# Reshaping a nanobody against an AraC family regulator

The surface this nanobody covers is mostly helical: a patch of leucines and a tyrosine, bordered by lysines, an arginine and several acidic side chains. It belongs to an AraC family transcriptional regulator from a Bacteroidales bacterium.

Target sequence: MTKLYSKVLGLMEEKRPWLDGDFCVGQLAKRLFCSRSVLSKTINICSGHNFRWLVNYYRIIYAAALMKKDPYMKIEEVAKLSGFNTLPTFNSAFKLMMKERPSEYMARVREATLPRRLPSMSRGLRP

Starting nanobody: EVQLVESGGGVVQPGGSLRLSCVASRIISNSDYIAWYRQTPGNQRDWLATIRDNGIKNYADSVKGRFTVSRDNAKNTVYLQMNSLRPEDTALYYCRDGLDLYWGQGTLVTVSS

Folding the sequences together gives this model.
């Protein structure tokens, strides 16, 4: 059971299948050569959460990292790049994991990344 | 640094198709993904589609089902296949390597009757 869960985490971190919006427990079970039932039980016992929660954990961490790299990216783009199919699902998962809305998080990152004083002639704008 | 060159734009009728190409002029960096964007005058660039090294693809809702992104690693090229084109698809189209700092010149697509 712990050996199987280590393989789950390794695959999640190395191959990042959760970036695919269609990623499901059946696909993971096929890759790991185990039944869906054994896989779901293993994830529940080892992580204390279901498969969907685990997938959303990885997706939200990735989304937050995107926002730190480009805090002017559109929220819809962040959600889709992170593997979410719909914005409502992204917003719910983000609030659950980060304890604030995506817009609130991004606004804080923008404020934190502004220069203390902008040089009048050297404003390097990204489009 | 890495320079991506867009091509394949042109004038087409509504309902038509075009395939855009994104070719690296230098070895592509180890970025996470290549993405397509488009821009109309006076507006921000809109993200359209992404393809990753492992083949995972993502699409904006506005183009899903009509646009398909693909790559040919032997040619170091990413493609955007655009089908069922509409006048509102008229724009300057860009490809970008992840969150690269700079943009190319783009390739113009005009959809007009």
């Amino acid at each position: 059971m712990t050996k199987l869960y280590s393989k789950v985490l390794g695959l999640m971190e190395e191959k990042r299948p959760w970036l695919d919006g269609d990623f499901c427990v059946g696909q993971l079970a096929k890759r790991l050569f185990c039944s869906r039932s054994v896989l779901s039980k293993t994830i529940n016992i080892c992580s204390g959460h279901n498969f969907r929660w685990l997938v959303n954990y990885y997706r939200i961490i990735y989304a937050a990292a995107l926002m730190k790299k480009d805090p002017y990216m559109k929220i819809e783009e962040v959600a889709k790049l992170s593997g979410f199919n719909t914005l409502p699902t992204f917003n719910s998962a983000f609030k659950l994991m980060m304890k604030e809305r995506p817009s609130e998080y991004m606004a804080r990152v923008r404020e934190a990344t502004l220069p203390r004083r902008l040089p009048s002639m050297s404003r390097g704008l990204r489009p | 640094e890495v320079q991506l060159v867009e091509s394949g734009g042109g004038v087409v009728q509504p309902g038509g198709s075009l395939r855009l190409s994104c070719v690296a002029s230098r070895i592509i960096s180890n970025s996470d993904y290549i993405a397509w964007y488009r821009q109309t005058p006076g507006n921000q660039r809109d993200w359209l589609a992404t393809i990753r090294d492992n083949g995972i693809k993502n699409y904006a809702d506005s183009v899903k089902g009509r646009f398909t992104v693909s790559r040919d690693n032997a040619k170091n090229t990413v493609y955007l296949q655009m089908n069922s084109l509409r006048p509102e698809d008229t724009a300057l189209y860009y490809c970008r390597d992840g969150l690269d700092l700079y943009w190319g010149q783009g390739t113009l697509v005009t959809v007009s009757s």

Every structure and binding outcome here is computed, not measured. Residues are numbered sequentially along each chain, without an antibody numbering scheme. Each mutant makes one or more swaps in the working design, meaning the best nanobody so far.

## R52K, I56Y, N58Y and R96Y

In the binder's CDR2, Arg52 hydrogen-bonds to target Tyr62 and the Leu81 backbone, Ile56 rests on target Leu19 and Asp20, and Asn58 bonds to the backbone of target Lys80. Arg96, in CDR3, grazes target Asp70. With all four swapped, predicted binding is far weaker. No reliable pose emerges, and no single swap can be blamed.

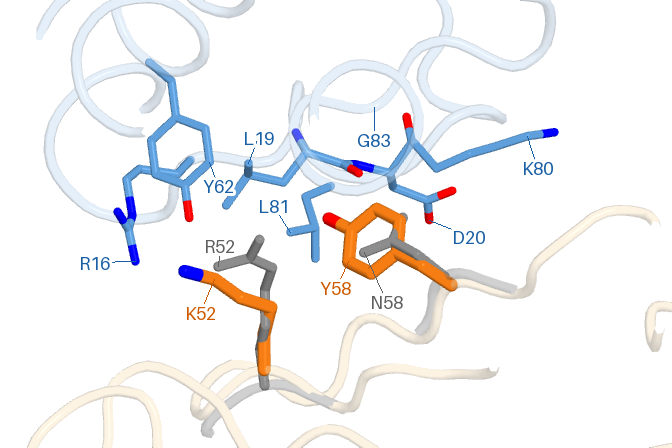
R52K and N58Y on the earlier pose near target Leu19, Tyr62 and Lys80, with old side chains gray, new ones orange and target residues blue. These views use one predicted model apiece and draw its polar contacts as dashes; the discussion ignores those that don't recur across predictions.

## I56T

This swap puts a smaller, more polar side chain where Ile56 meets target Leu19 and Asp20. Predicted binding is reduced. Threonine finds no lasting contact, suggesting that in this setting it falls short of the surface.

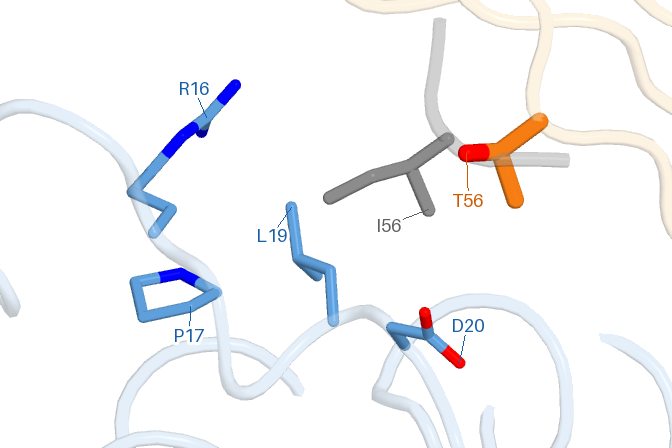
I56T beside target Leu19 and Asp20.

## L101G

Leu101 sits in CDR3 and has no regular partner on the target. Glycine here is favored by the calculation and enters the working design. It makes no steady contact either, but neighboring binder Asp100 gains a salt bridge to target Lys69. Glycine's backbone freedom may let the loop settle differently.

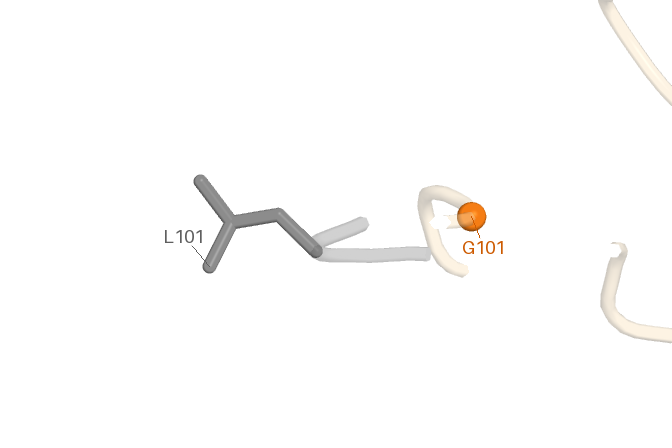
L101G, with the old binder laid onto the new pose and no target residue close enough to draw.

## R52Y

Besides making its two hydrogen bonds, binder Arg52 leans on target Leu19 and lies near the like charge of target Arg16. Tyrosine leaves predicted binding essentially unchanged and is not kept. It preserves the Leu19 contact and the Leu81 backbone bond, while binder Asp53 gains a salt bridge to Arg16. Better charge pairing may offset the lost bond to Tyr62.

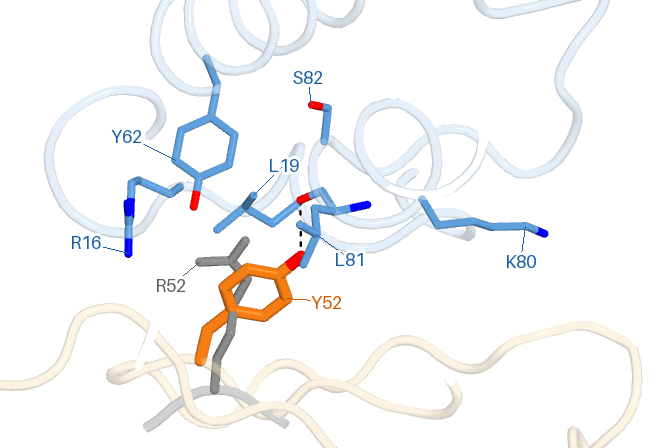
R52Y among target Arg16, Leu19, Tyr62 and Leu81.

## Y33L

Tyr33, in CDR1, lies against target Leu81. The leucine mutant is inferior by the score. Leu33 has no stable contact, and two hydrogen bonds disappear elsewhere: binder Asp32 to target Tyr62, and binder Tyr37 to target Glu77. Although binder Trp47 picks up contacts, the aromatic ring seems to help seat the wider interface.

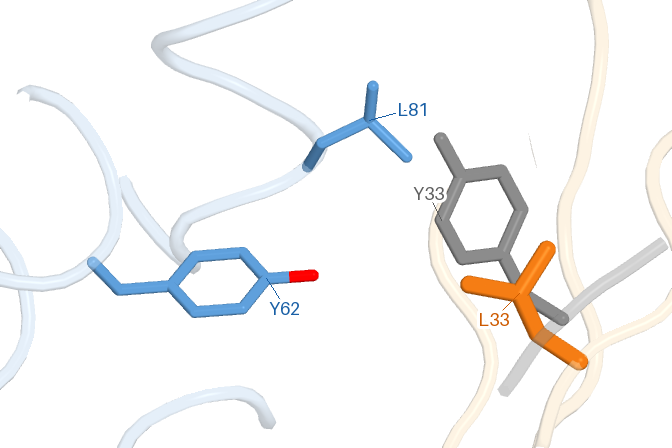
Y33L near target Tyr62 and Leu81.

## D32Q, R52V, N54S and Y59S

Binder Asp32 forms a salt bridge with target Arg16 and, like Arg52, bonds to target Tyr62. Binder Asn54 and Tyr59 only brush target Lys15 and Lys80, respectively. The combination is strongly disfavored by the calculation, which cannot place the nanobody with confidence. Replacing both partners of Tyr62 at once may contribute.

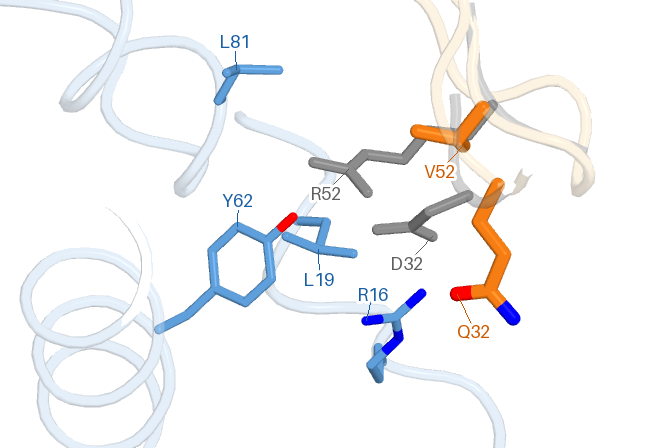
R52V and D32Q on the earlier pose, near target Arg16, Leu19 and Tyr62.

## D32S

Here Asp32, the CDR1 partner of target Arg16 and Tyr62, changes alone. Predicted binding is about the same, and aspartate stays. Serine holds neither contact, so these polar links appear to add little net benefit, perhaps because water can satisfy the same groups.

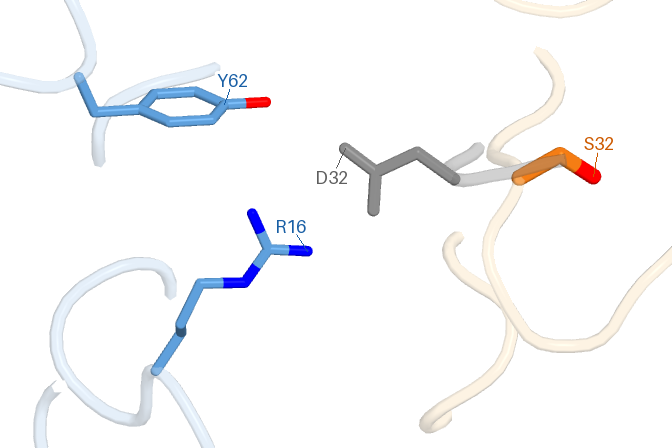
D32S beside target Arg16 and Tyr62.

## T50E

Thr50, in CDR2, nestles against target Leu81. Glutamate makes predicted binding much weaker, leaving no trustworthy pose. A likely reason is the cost of pushing a longer, charged side chain against a hydrophobic surface.

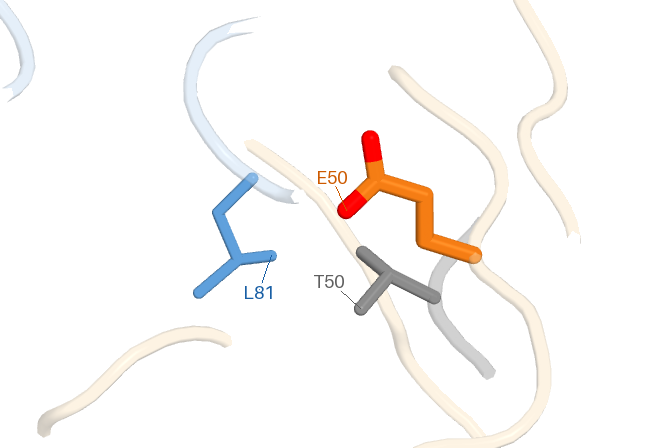
T50E beside target Leu81.

## T50I, R52Y, L99F and D100E

Binder Thr50 and Arg52 both meet target Leu81. In CDR3, Leu99 covers target Leu66, Lys69 and Met73, and Asp100 pairs with that same lysine. This mutant is far inferior by the score.

Ile50 and Tyr52 still reach Leu81, but Phe99 only skims Lys69 and Glu100 loses the salt bridge. New salt bridges elsewhere do not compensate. Since R52Y alone is neutral, the loosened CDR3 is a plausible cause, though Ile50 may share the blame.

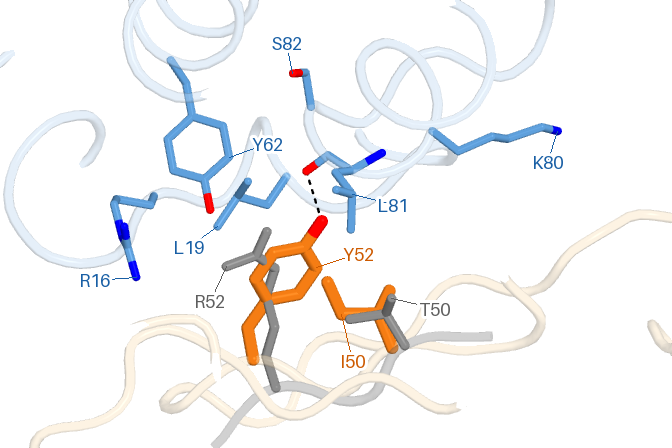
R52Y and T50I near target Leu19, Tyr62 and Leu81.

## S29A, R52H, I56T and L99P

Ser29, in CDR1, has no consistent contact. Binder Arg52 and Ile56 share target Leu19, while binder Leu99 spans target Leu66, Lys69 and Met73. Predicted binding is improved, and all four swaps join the working design.

His52 sits against target Leu19 and Tyr62 and retains the Leu81 backbone bond. Thr56 now reaches Leu19 and Asp20, and Pro99 holds Leu66 and Lys69. Binder Asp32, Tyr33 and Trp47 gain packing, although Asp100 loses its salt bridge. Mostly neutral histidine may ease repulsion from target Arg16, and proline may stiffen CDR3, but neither effect is isolated. I56T, harmful alone, is accommodated in this company.

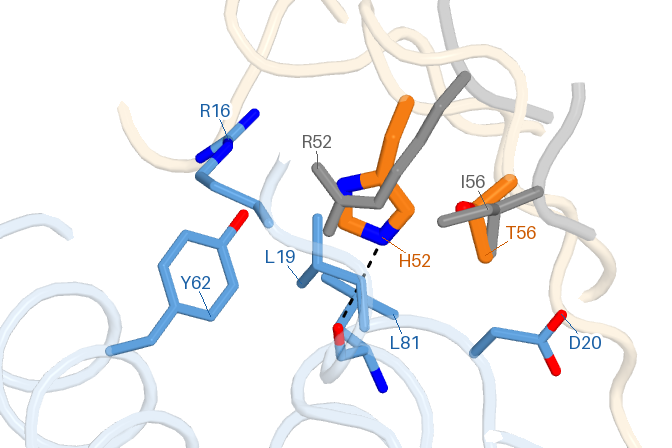
R52H and I56T among target Arg16, Leu19, Asp20 and Tyr62.

## D32F, Y33N, D53S and N58H

Binder Asp32 and Asp53 both pair with target Arg16 at this stage. Binder Tyr33 touches target Leu66 and Leu81, and Asn58 bonds to target Lys80's backbone. Predicted binding is sharply reduced, with no dependable pose. Losing both acids along with the aromatic ring could remove too much support at once.

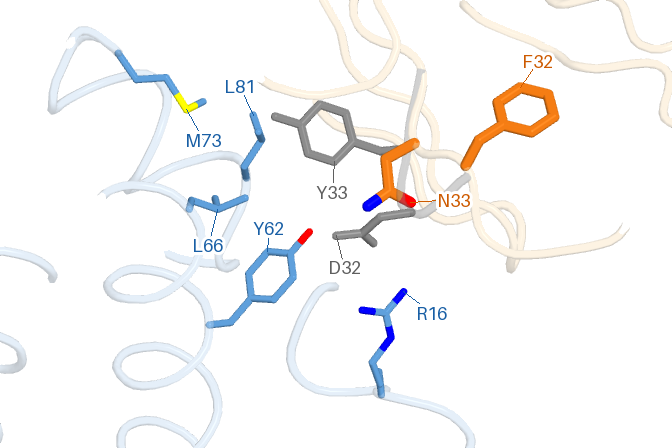
Y33N and D32F on the earlier pose, near target Arg16, Tyr62, Leu66 and Leu81.

## P99D

Binder Pro99 presses against target Leu66 and Lys69. The calculation strongly disfavors aspartate in its place. Asp99 does form a salt bridge with Lys69, but the Leu66 contact goes and the pose shifts. A charge pair is apparently a poor substitute for nonpolar packing here.

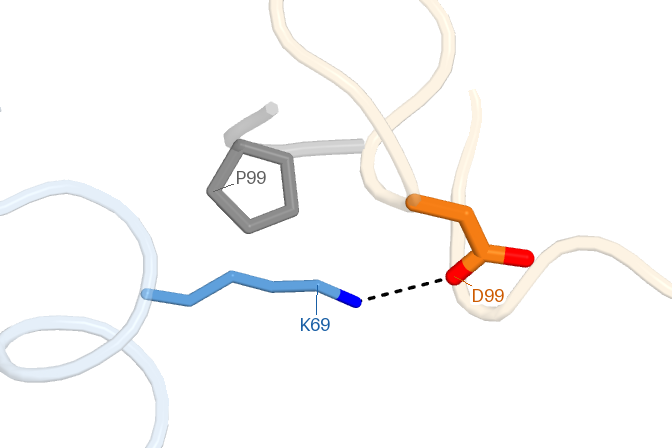
P99D beside target Lys69, with the old binder laid onto the new pose.

## D32N, T50I, H52Y and N58Y

Binder Asp32 engages target Arg16 and Tyr62, while Thr50, His52 and Asn58 in CDR2 line the target's Lys80 and Leu81 stretch. Swapping them gives far weaker predicted binding. The model settles on no convincing arrangement. Three bulkier side chains may crowd this stretch, though there are no contacts to confirm it.

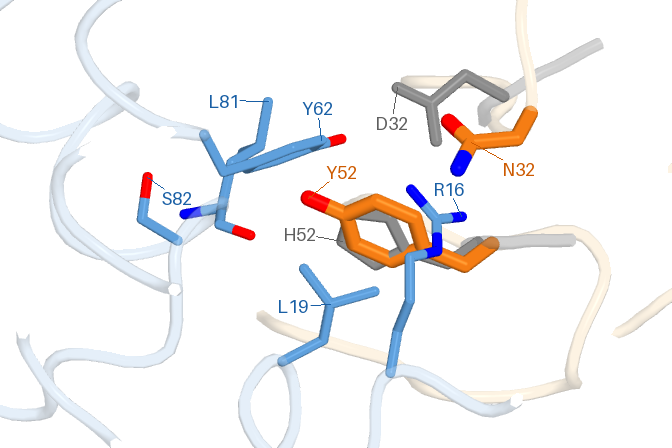
H52Y and D32N on the earlier pose, near target Arg16, Tyr62 and Leu81.

## N58A

Binder Asn58 lies against target Lys80 and hydrogen-bonds to its backbone. With alanine, predicted binding is stronger, and the swap is carried forward. Ala58 keeps the packing without the bond. That bond may not have repaid the cost of stripping water from asparagine, or a methyl group may simply fit more easily.

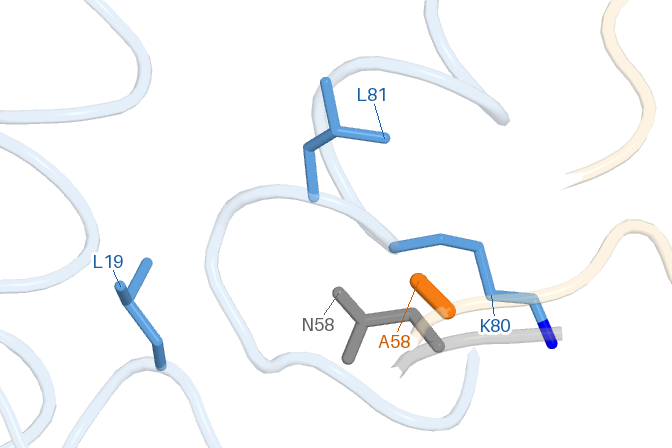
N58A near target Leu19, Lys80 and Leu81.

## H52L, D53E, N54F and P99E

In the working design's CDR2, His52 contacts target Leu19 and Leu81, Asp53 pairs with target Arg16, and Asn54 bonds to the backbone of target Lys15 and Arg16. Binder Pro99 rests on target Leu66 and Lys69. By the score, the mutant is greatly inferior, and its pose is uncertain. An acid at position 99 echoes P99D, but disrupted CDR2 hydrogen bonds could matter as much.

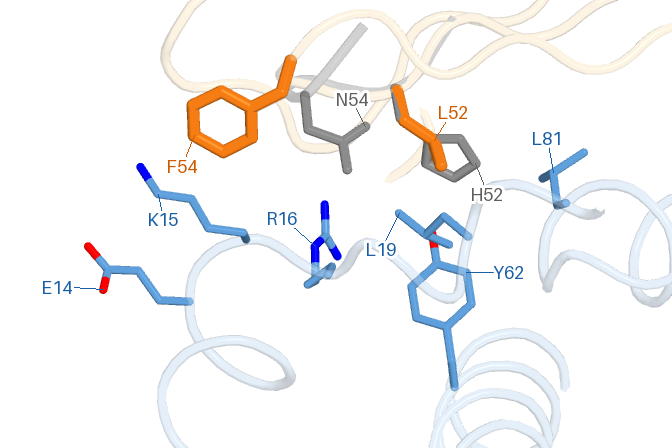
H52L and N54F on the earlier pose, near target Lys15, Arg16, Leu19 and Leu81.

## T56L

Binder Thr56 touches target Leu19 and Asp20. Leucine is disfavored by the calculation. It reaches the same two residues, but binder Asn54 loses its bond to the backbone of target Arg16, hinting that the larger side chain nudges the loop. Taken with I56T, this suggests that the preferred size depends on the surrounding residues.

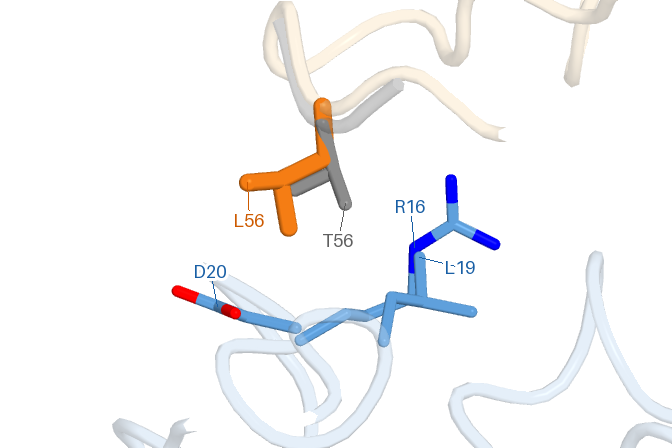
T56L beside target Arg16, Leu19 and Asp20.

## Y59Q

Tyr59, in CDR2, makes only glancing contact with target Lys80. Predicted binding is effectively unchanged with glutamine, so tyrosine remains. Gln59 is just as peripheral, which probably explains the indifference.

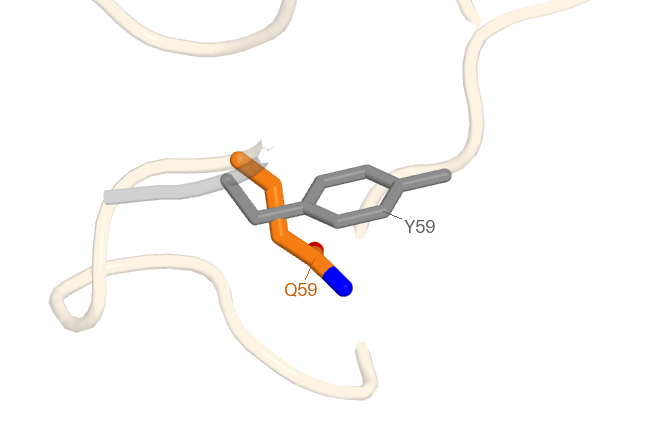
Y59Q, with no target residue near enough to draw.

## H52T, T56I, A58Q and P99L

Binder His52 meets target Leu19 and Leu81, Thr56 meets target Leu19 and Asp20, Ala58 meets target Lys80, and Pro99 meets target Leu66 and Lys69. Together, the swaps greatly reduce predicted binding.

Thr52 scarcely reaches Leu19 and lacks the Leu81 backbone bond. Binder Asp32 lets go of target Tyr62, and Asn54 loses its bond to target Arg16. Gln58 adds backbone hydrogen bonds and Leu99 regains target Met73, yet these gains do not rescue the mutant. The shortened side chain at 52 is a reasonable suspect, though it is not tested alone.

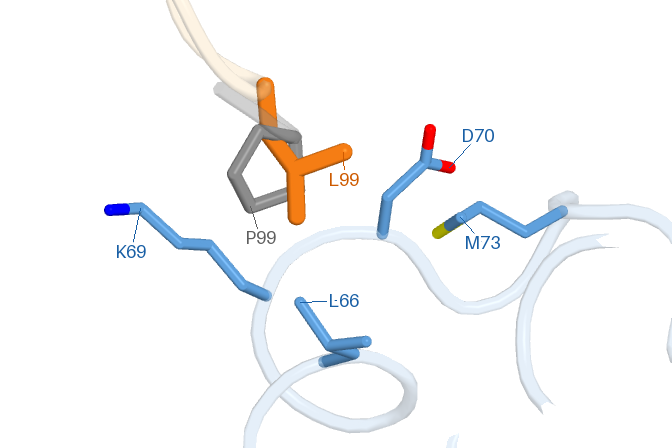
P99L near target Leu66, Lys69, Asp70 and Met73.

## The final design: S29A, R52H, I56T, N58A, L99P and L101G

The best design overall is the one completed by N58A. With six swaps, its predicted binding is far stronger than that of the starting nanobody, and its interface is modelled with confidence.

Final nanobody: EVQLVESGGGVVQPGGSLRLSCVASRIIANSDYIAWYRQTPGNQRDWLATIHDNGTKAYADSVKGRFTVSRDNAKNTVYLQMNSLRPEDTALYYCRDGPDGYWGQGTLVTVSS

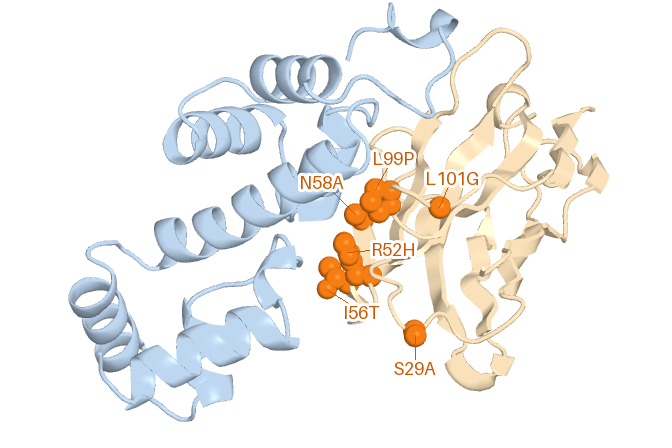
The whole final complex, with the target pale blue, the binder pale orange and side chains that differ from the start as orange spheres.

## What this target wants

The predictions favor close, uncharged packing over target Leu19, Leu66 and Leu81. On the binder, that means an aromatic Tyr33, a compact Thr50 and a nonpolar residue at 99, proline in the best design. Position 52 appears to need a side chain that both covers Leu19 and hydrogen-bonds to the Leu81 backbone, as histidine, arginine and tyrosine can. Alanine is preferred to asparagine at 58, and glycine to leucine at 101, while threonine suits 56 in the final setting.

Around this center, the modelled framework supplies Trp47 and Tyr37 against target Glu77, although neither is varied. Binder Asp32, Asp53 and Asn54 gather around target Arg16, and Asp32 could be replaced by serine at little predicted cost in an earlier design.

The calculations argue against acids at binder positions 50 and 99, against trading the ring at 33 for leucine, and against leucine at 56. Larger residues at 58 appear only in disfavored combinations, so that warning is less certain. An extra salt bridge or hydrogen bond is not enough to improve predicted binding when packing on the target's leucines is lost.